# Reshaping a nanobody against a bacterial phosphoribosyltransferase domain

We start with a 125-residue nanobody, set with its CDR2 and CDR3 loops and part of its framework against a bacterial phosphoribosyltransferase domain-containing protein.

Target sequence: MNNLFQHKKFTLHSVGVSNFKIECDAITEEDYKTLAKIISKKYKFKEVYGVPRGGVPFENALKEFKSNDNNNLLIVDDVLTTGNSMQEAKIKFQDKQYDNVFGVVVFSRGDSPNWIKCVFQLDKFFRENV

Starting nanobody: QVQLVESGGGSVQAGGSLRLSCVASGDFNGRYIVGWFRQAPGKEREGVAALIAIFGVTYYADSVKGRFTVSLDNAKNTVYLQMNSLKPEDTALYYCAARELSFTLGGYPDGKKYWGQGTQVTVSA

Folding the sequences together gives this model.
């Protein structure tokens, strides 16, 4: 049985979020394939870009769902922290003149720009009682 | 569909330790976020710790970070809260809660949260 329990630690992906700890190497290729199927039902994209390093496995799973009947860019990462890496990626591609640029991350605390959606907002599990 | 039963509460002096257990039963074949909440007298219920086992993700309130550890025993369908270095302000009724993971983009989960009955923790000075 694969035990996914994690000891408490901080990673570079969690810098700047004081009580937010994620062990992203527990997300498998099969998990990303499942996420890619879900995302492809909601977004059409001509191109996908995974923010290095954490976003690369997510990009790889999404590549098979690209389509040419649109001019959209999908930018992905595993964890949203400050959003700086996602914003830098958006700026990197601004001269390509995509019609829409969408952001998707797997985890966030819930603080995200409007153009970035997350699959799991961890603090919402706590916030429903407030 | 899911039932949660807490145990392991009790009285302890400050600096002591307790281990809470939350046994899950019922139709428990989905993917879940599981966690612990607490409610002190006269206060609102607050989140303490949470676990998404399939991803190995944990999340802690600032007030318990470094003192409490959430963990899972998959063979027993049991979530634990190890509470160390207990303080009088940790005195509360502790609840286990679970929600089925929803792959809902936009960040707001749609699933119902299931609650246990609560187990009392009392920390004396």
């Amino acid at each position: 049985m694969n035990n996914l329990f994690q000891h408490k630690k901080f990673t570079l992906h969690s810098v700047g979020v004081s009580n937010f700890k994620i062990e992203c190497d527990a997300i498998t290729e099969e998990d990303y394939k499942t996420l890619a199927k879900i995302i492809s039902k909601k977004y059409k994209f001509k191109e996908v870009y995974g923010v290095p390093r954490g976003g690369v496995p997510f990009e790889n799973a999404l590549k098979e769902f690209k389509s040419n009947d649109n001019n959209n860019l999908l930018i992905v990462d595993d964890v949203l922290t400050t959003g700086n890496s996602m914003q830098e990626a958006k700026i990197k591609f601004q001269d390509k003149q995509y019609d829409n640029v969408f952001g998707v991350v797997v985890f966030s605390r819930g603080d995200s720009p409007n153009w970035i959606k997350c699959v799991f907002q961890l603090d919402k599990f706590f916030r429903e009682n407030v | 569909q899911v039932q949660l039963v807490e145990s392991g509460g009790g009285s302890v002096q400050a600096g002591g330790s307790l281990r809470l257990s939350c046994v899950a039963s019922g139709d428990f074949n989905g993917r879940y976020i599981v966690g612990w909440f607490r409610q002190a007298p006269g206060k609102e219920r607050e989140g303490v710790a949470a676990l998404i086992a399939i991803f190995g993700v944990t999340y802690y309130a600032d007030s318990v970070k470094g003192r409490f550890t959430v963990s899972l025993d998959n063979a027993k369908n049991t979530v634990y809260l190890q509470m160390n270095s207990l303080k009088p302000e940790d005195t509360a009724l502790y609840y286990c809660a679970a929600r089925e993971l929803s792959f809902t983009l936009g960040g707001y989960p749609d699933g119902k949260k299931y609650w246990g009955q609560g187990t009392q923790v009392t920390v004396s000075a």

Numbering is sequential along each chain, with no antibody scheme. All structures and effects on binding here come from a prediction model's assessment of the interface, not from measurement.

In CDR2, F55, V57 and Y59 cover a patch that includes target F20, I22 and F107. In CDR3, F103 rests on target L35 and I38, and R99 pairs with target E128. Nanobody I33, F37 and A50 gather around target F125. Each step alters the parent sequence, meaning the best design so far.

## I33S/L51V/G107D

This combination is predicted to be harmless, and the parent sequence stays. S33 touches target F125 as isoleucine does, and position 51 still has no steady contact. D107 forms a salt bridge with target K42, but the pose shifts and framework W115 leaves target N129.

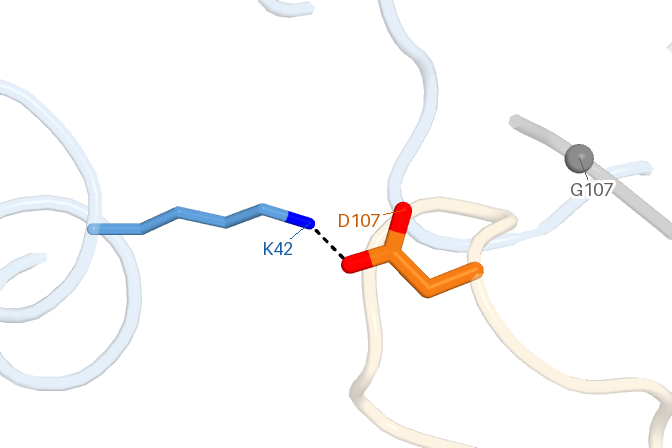
G107D near target K42, with the old binder overlaid on the new pose, the old side chain gray, the new one orange and target residues blue. Throughout, dashed lines are the polar contacts of just the one model drawn; the text follows the consensus of the predictions, so the two can differ.

## I54R

I54R is predicted to stabilize the complex, and we carry it forward. The CDR2 isoleucine only grazes target A26, whereas arginine forms a salt bridge with target D31. That charge pairing probably explains the gain, and neighboring F55 also picks up target I27.

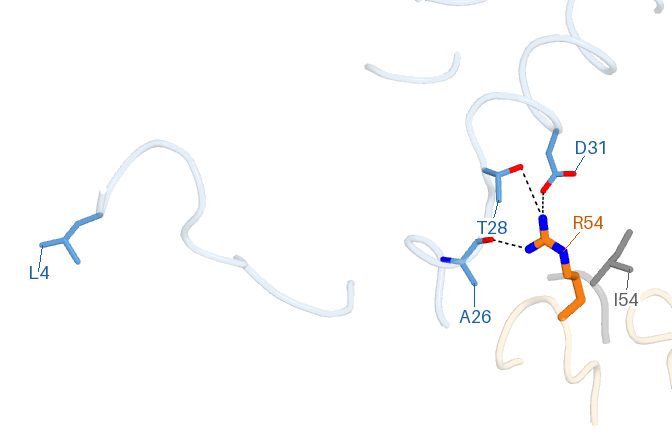
I54R with target A26, T28 and D31.

## Y108Q

Y108Q scores level with the parent sequence and is not kept. The CDR3 tyrosine lies against target K124 and E128. Glutamine instead meets target F120, with a backbone hydrogen bond to target K124, apparently an even trade.

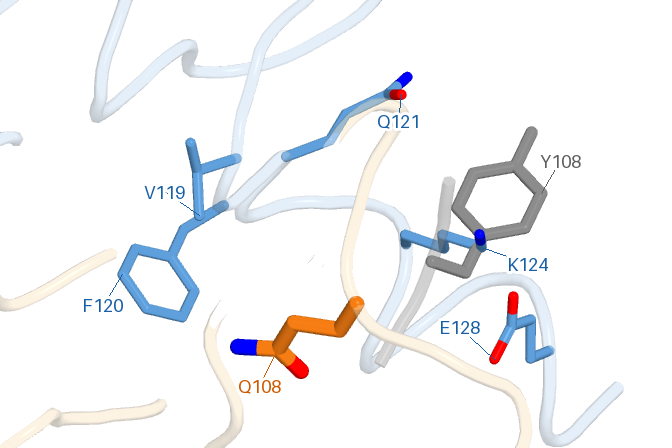
Y108Q with target F120, K124 and E128.

## R99V/T104M/L105Q

These CDR3 changes are predicted to be harmful, so we drop them. V99 loses arginine's salt bridge to target E128. Q105 gives up leucine's contacts with target I39, K42, Y43 and V104, a largely greasy patch ill suited to an amide. M104 reaches target K42, but the pose shifts, and we cannot apportion the blame.

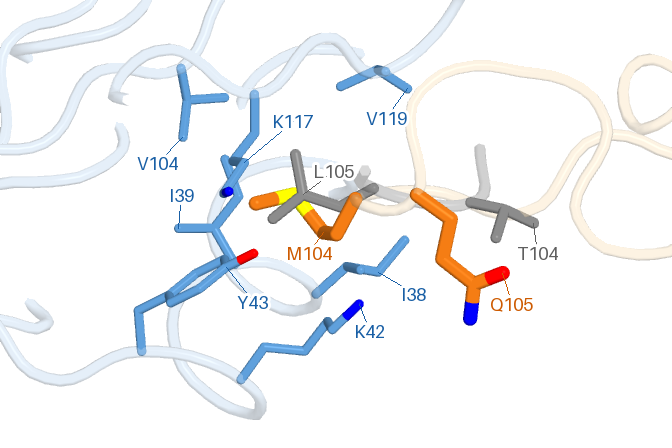
L105Q and T104M with target I39, K42, Y43 and V104.

## F55K/T58S/F103Y

By the model, this variant is less likely to bind, and it is discarded. It finds no reliable pose, so we know only the old contacts: F55 on target I27, D31 and F107, T58 backbone-bonded to target K21, and F103 on target T34, L35, I38 and F120. Added charge or polarity may suit those mostly hydrophobic ring sites poorly.

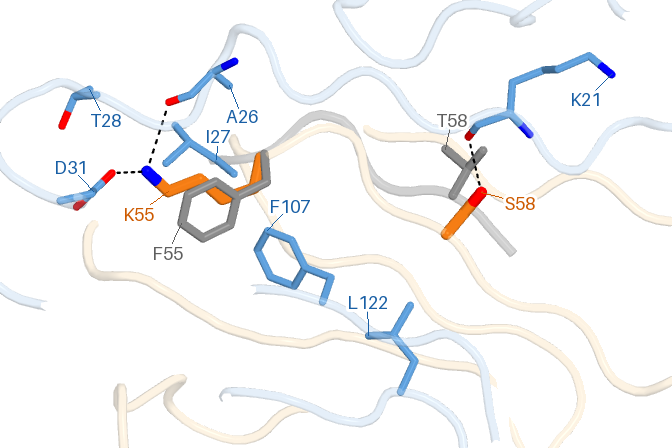
F55K and T58S with target K21, I27, D31 and F107.

## F55W

F55W is predicted to be harmless, leaving the parent sequence in place. Tryptophan keeps phenylalanine's partners, extends to target F120 and hydrogen-bonds to target D31. Meanwhile nanobody L105 loses target K42, perhaps offsetting those additions.

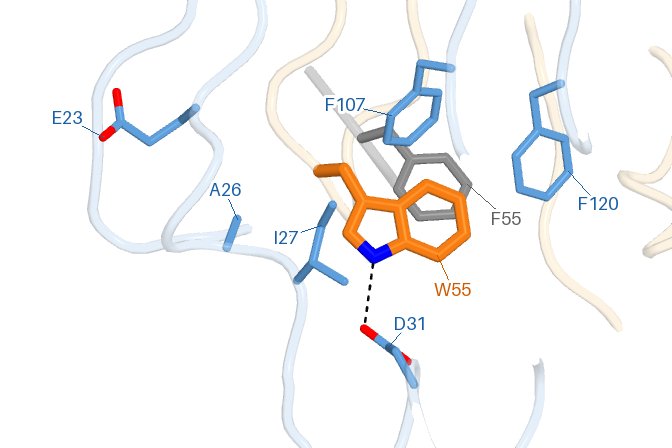
F55W with target I27, D31, F107 and F120.

## T104A

T104A ties by the score and is set aside. Threonine and alanine both merely brush target V119, suggesting that this side chain contributes little. Nanobody G107 gains a backbone bond to target V119, while L105 loses target K42.

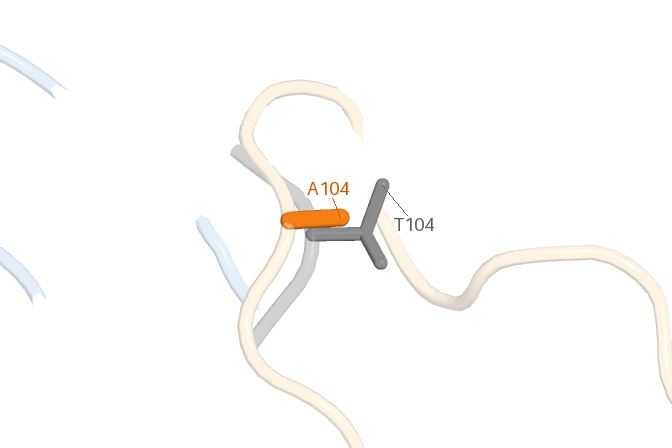
T104A, with no target residue near enough to draw.

## R54G/G107L

This pair is predicted to destabilize the complex and is rejected. Glycine removes the salt bridge to target D31, a plausible cost given step I54R. L107 presses against target V119, which glycine only skims, but the pose shifts and nanobody L105 leaves target K42 and Y43. Either change could contribute.

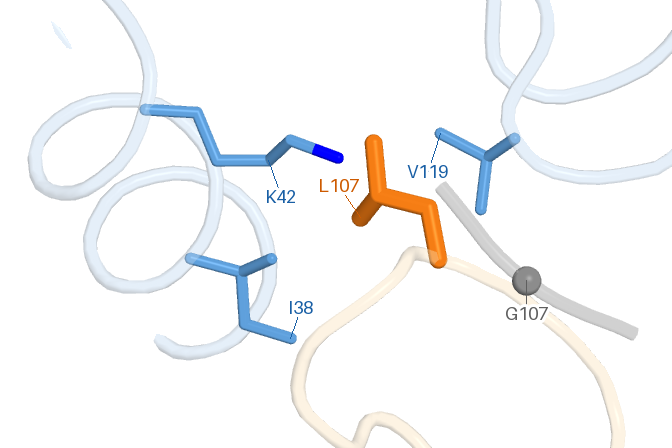
G107L with target I38, K42 and V119, the old binder overlaid on the new pose.

## K112Y

K112Y scores about the same as the parent sequence, which stands. The CDR3 lysine hardly reaches target V130. Tyrosine lies against target F125, hydrogen-bonds to its backbone and pairs backbones with target E128. The E128 salt bridge passes from nanobody R99 to framework R45, and framework F37 leaves target F125, so gains and losses may cancel.

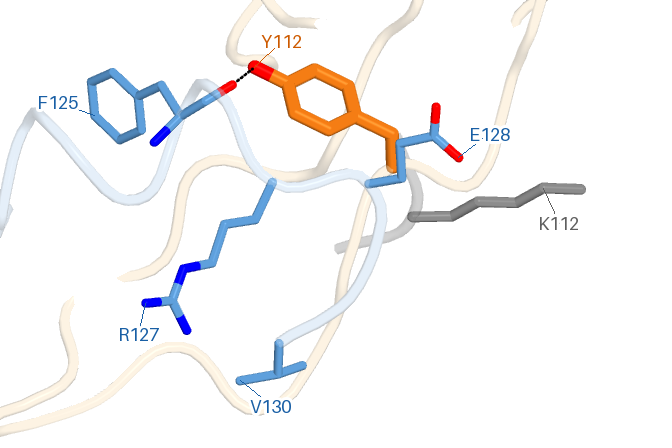
K112Y with target F125, E128 and V130.

## Y32E/T104A

These changes are predicted to be neutral and go no further. E32 in CDR1 finds target L4, where tyrosine has no steady partner, and A104 stays peripheral. Nanobody G106 loses its backbone bond to target C118.

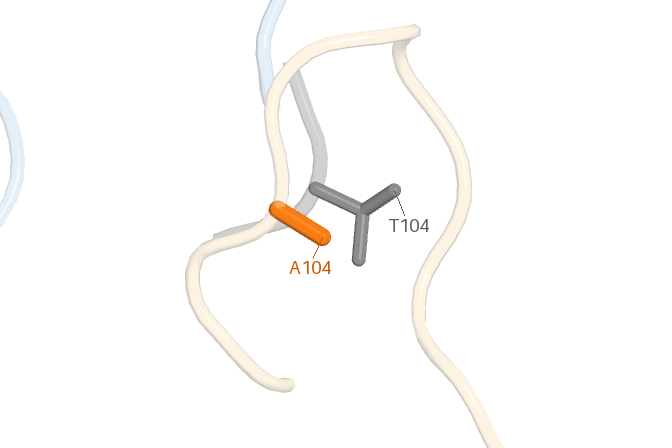
T104A, without any target residue in drawing range.

## F55W/F103W/K112Y

This trio is superior by the score and becomes the parent sequence. W55 adds target A26 and F120 and a hydrogen bond to target D31. W103 holds target T34, L35 and I38, exchanging F120 for D31. Y112 again engages target F125, and nanobody R45 takes over target E128 from R99 as the pose shifts. F55W and K112Y are each neutral alone, so the gain may come from F103W or from the combination.

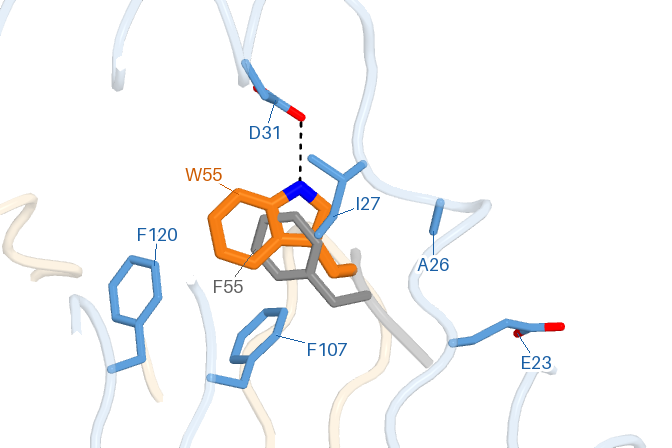
F55W with target A26, I27, D31, F107 and F120.

## R54Q/T58M/Y59V

These CDR2 changes score below the parent sequence and are dropped. Neutral Q54 loses target D31, although nanobody R31 now pairs with it. M58 keeps the backbone bond to target K21 and also leans on that residue. The smaller V59 gains target F125 but surrenders N19 and D123. Losing either the arginine or the tyrosine could explain the decline.

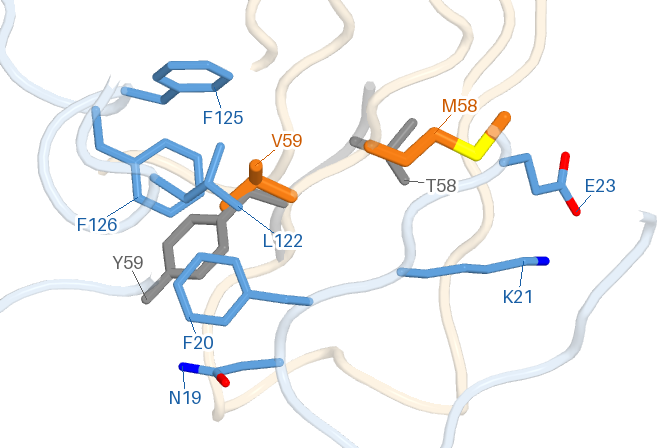
Y59V and T58M with target N19, F20, K21 and F125.

## W55F/T104S

This pair is predicted to be harmless, and the parent sequence is unchanged. Phenylalanine gives up target A26 and the hydrogen bond to D31 but still covers I27, F107 and F120, so either ring seems adequate. S104, like threonine, has only glancing contacts.

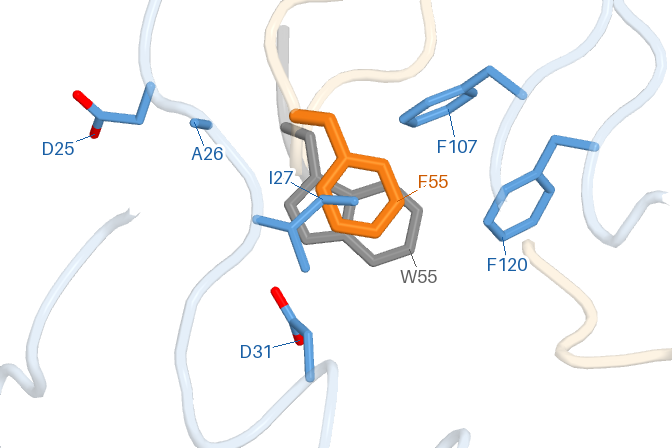
W55F with target A26, I27, D31, F107 and F120.

## I33V

I33V is predicted to be helpful, and we keep it. Both CDR1 side chains touch target F125, with valine one carbon smaller. Nanobody F37 gains target R127 while W55 loses target A26. These contacts offer no clear explanation.

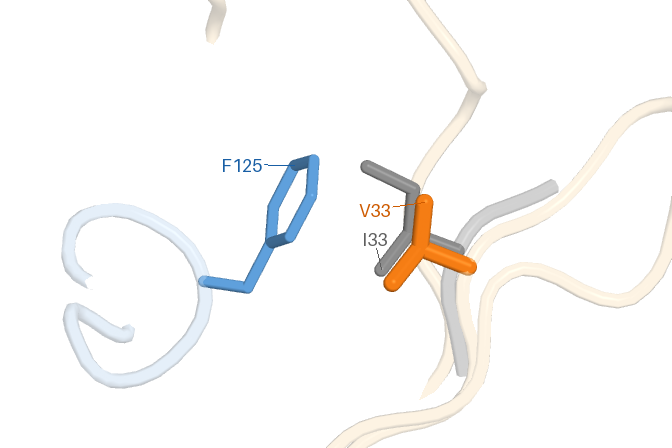
I33V with target F125.

## R99V/G111L

This variant is inferior by the score and is not adopted. L111 meets target E128 and N129, which glycine scarcely reaches, but V99 loses arginine's contact with target F125. Nanobody L105 also leaves target V104 and K117. Arginine has no salt bridge to lose here, so its reach may matter, though R99V is never tested alone.

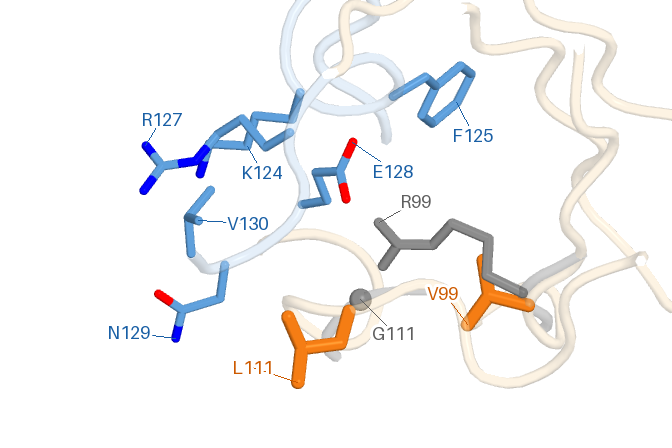
G111L and R99V with target F125, E128 and N129.

## A53I/Y108Q

By the model, this pair is more likely to bind, and it becomes the parent sequence. Neither alanine nor isoleucine at 53 steadily touches the target, and Q108 trades tyrosine's contacts with target K124 and V130 for a faint touch on K124. Nanobody W55 regains target A26. The cause is unclear, although I53 might subtly shape CDR2.

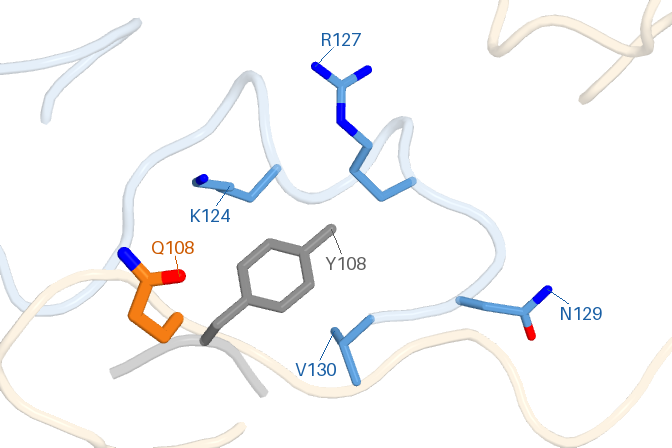
Y108Q with target K124 and V130.

## P109R/D110N

These CDR3 changes are predicted to destabilize the complex, so we leave them out. Both original residues only skim target V130; the new arginine does likewise, and asparagine has no steady contact. Nanobody Y59 loses target N19, and L105 loses target V104. Removing a rigid proline and a negative charge may disturb the loop.

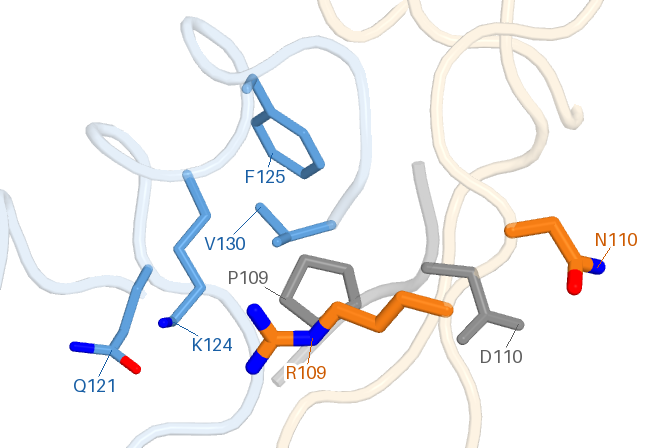
P109R and D110N with target K124, F125 and V130.

## L105G/Y112F

This pair scores far below the parent sequence and is rejected. Glycine all but empties leucine's site against target K42, Y43, V104 and K117, and nanobody G106 loses its backbone bond to target C118. F112, lacking the hydroxyl, loses both the hydrogen bond to target F125 and the ring contact there. Both losses plausibly matter.

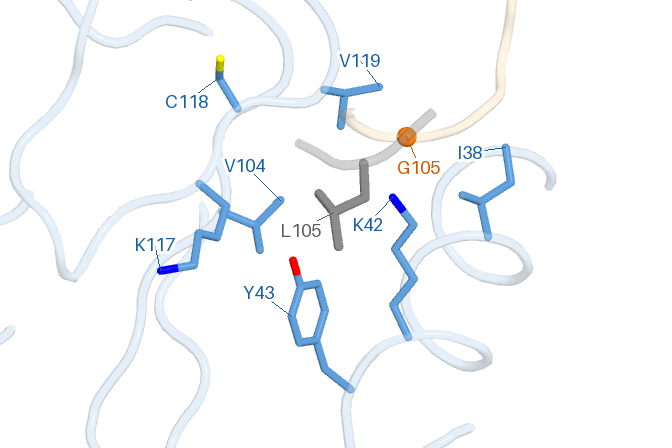
L105G with target K42, Y43, V104, K117 and C118.

## What this target wants

The best design carries I33V/A53I/I54R/F55W/F103W/Y108Q/K112Y. It scores far above the start, with a confidently predicted interface.

Final nanobody: QVQLVESGGGSVQAGGSLRLSCVASGDFNGRYVVGWFRQAPGKEREGVAALIIRWGVTYYADSVKGRFTVSLDNAKNTVYLQMNSLKPEDTALYYCAARELSWTLGGQPDGYKYWGQGTQVTVSA

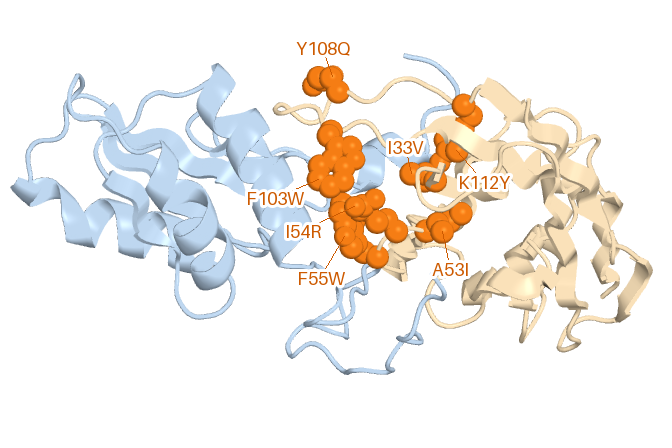
The whole final complex, target pale blue and nanobody pale orange, with side chains that differ from the start as orange spheres.

In CDR2, the predictions favor arginine at 54 opposite target D31, tryptophan or phenylalanine at 55 over target I27, F107 and F120, and the original V57 and Y59 around target L122.

In CDR3, they favor tryptophan at 103 against the target's L35 and I38 helix, and leucine at 105 beside target Y43 and V104. Around target F125 they favor nanobody V33, R99 and Y112, with framework R45 pairing with target E128. Position 104 tolerates small side chains.

They argue against removing the charge at 54, putting lysine at 55, shortening R99, making 105 polar or tiny, stripping the hydroxyl from Y112, and disturbing nanobody P109 and D110. These warnings all come from grouped changes, so each remains an inference.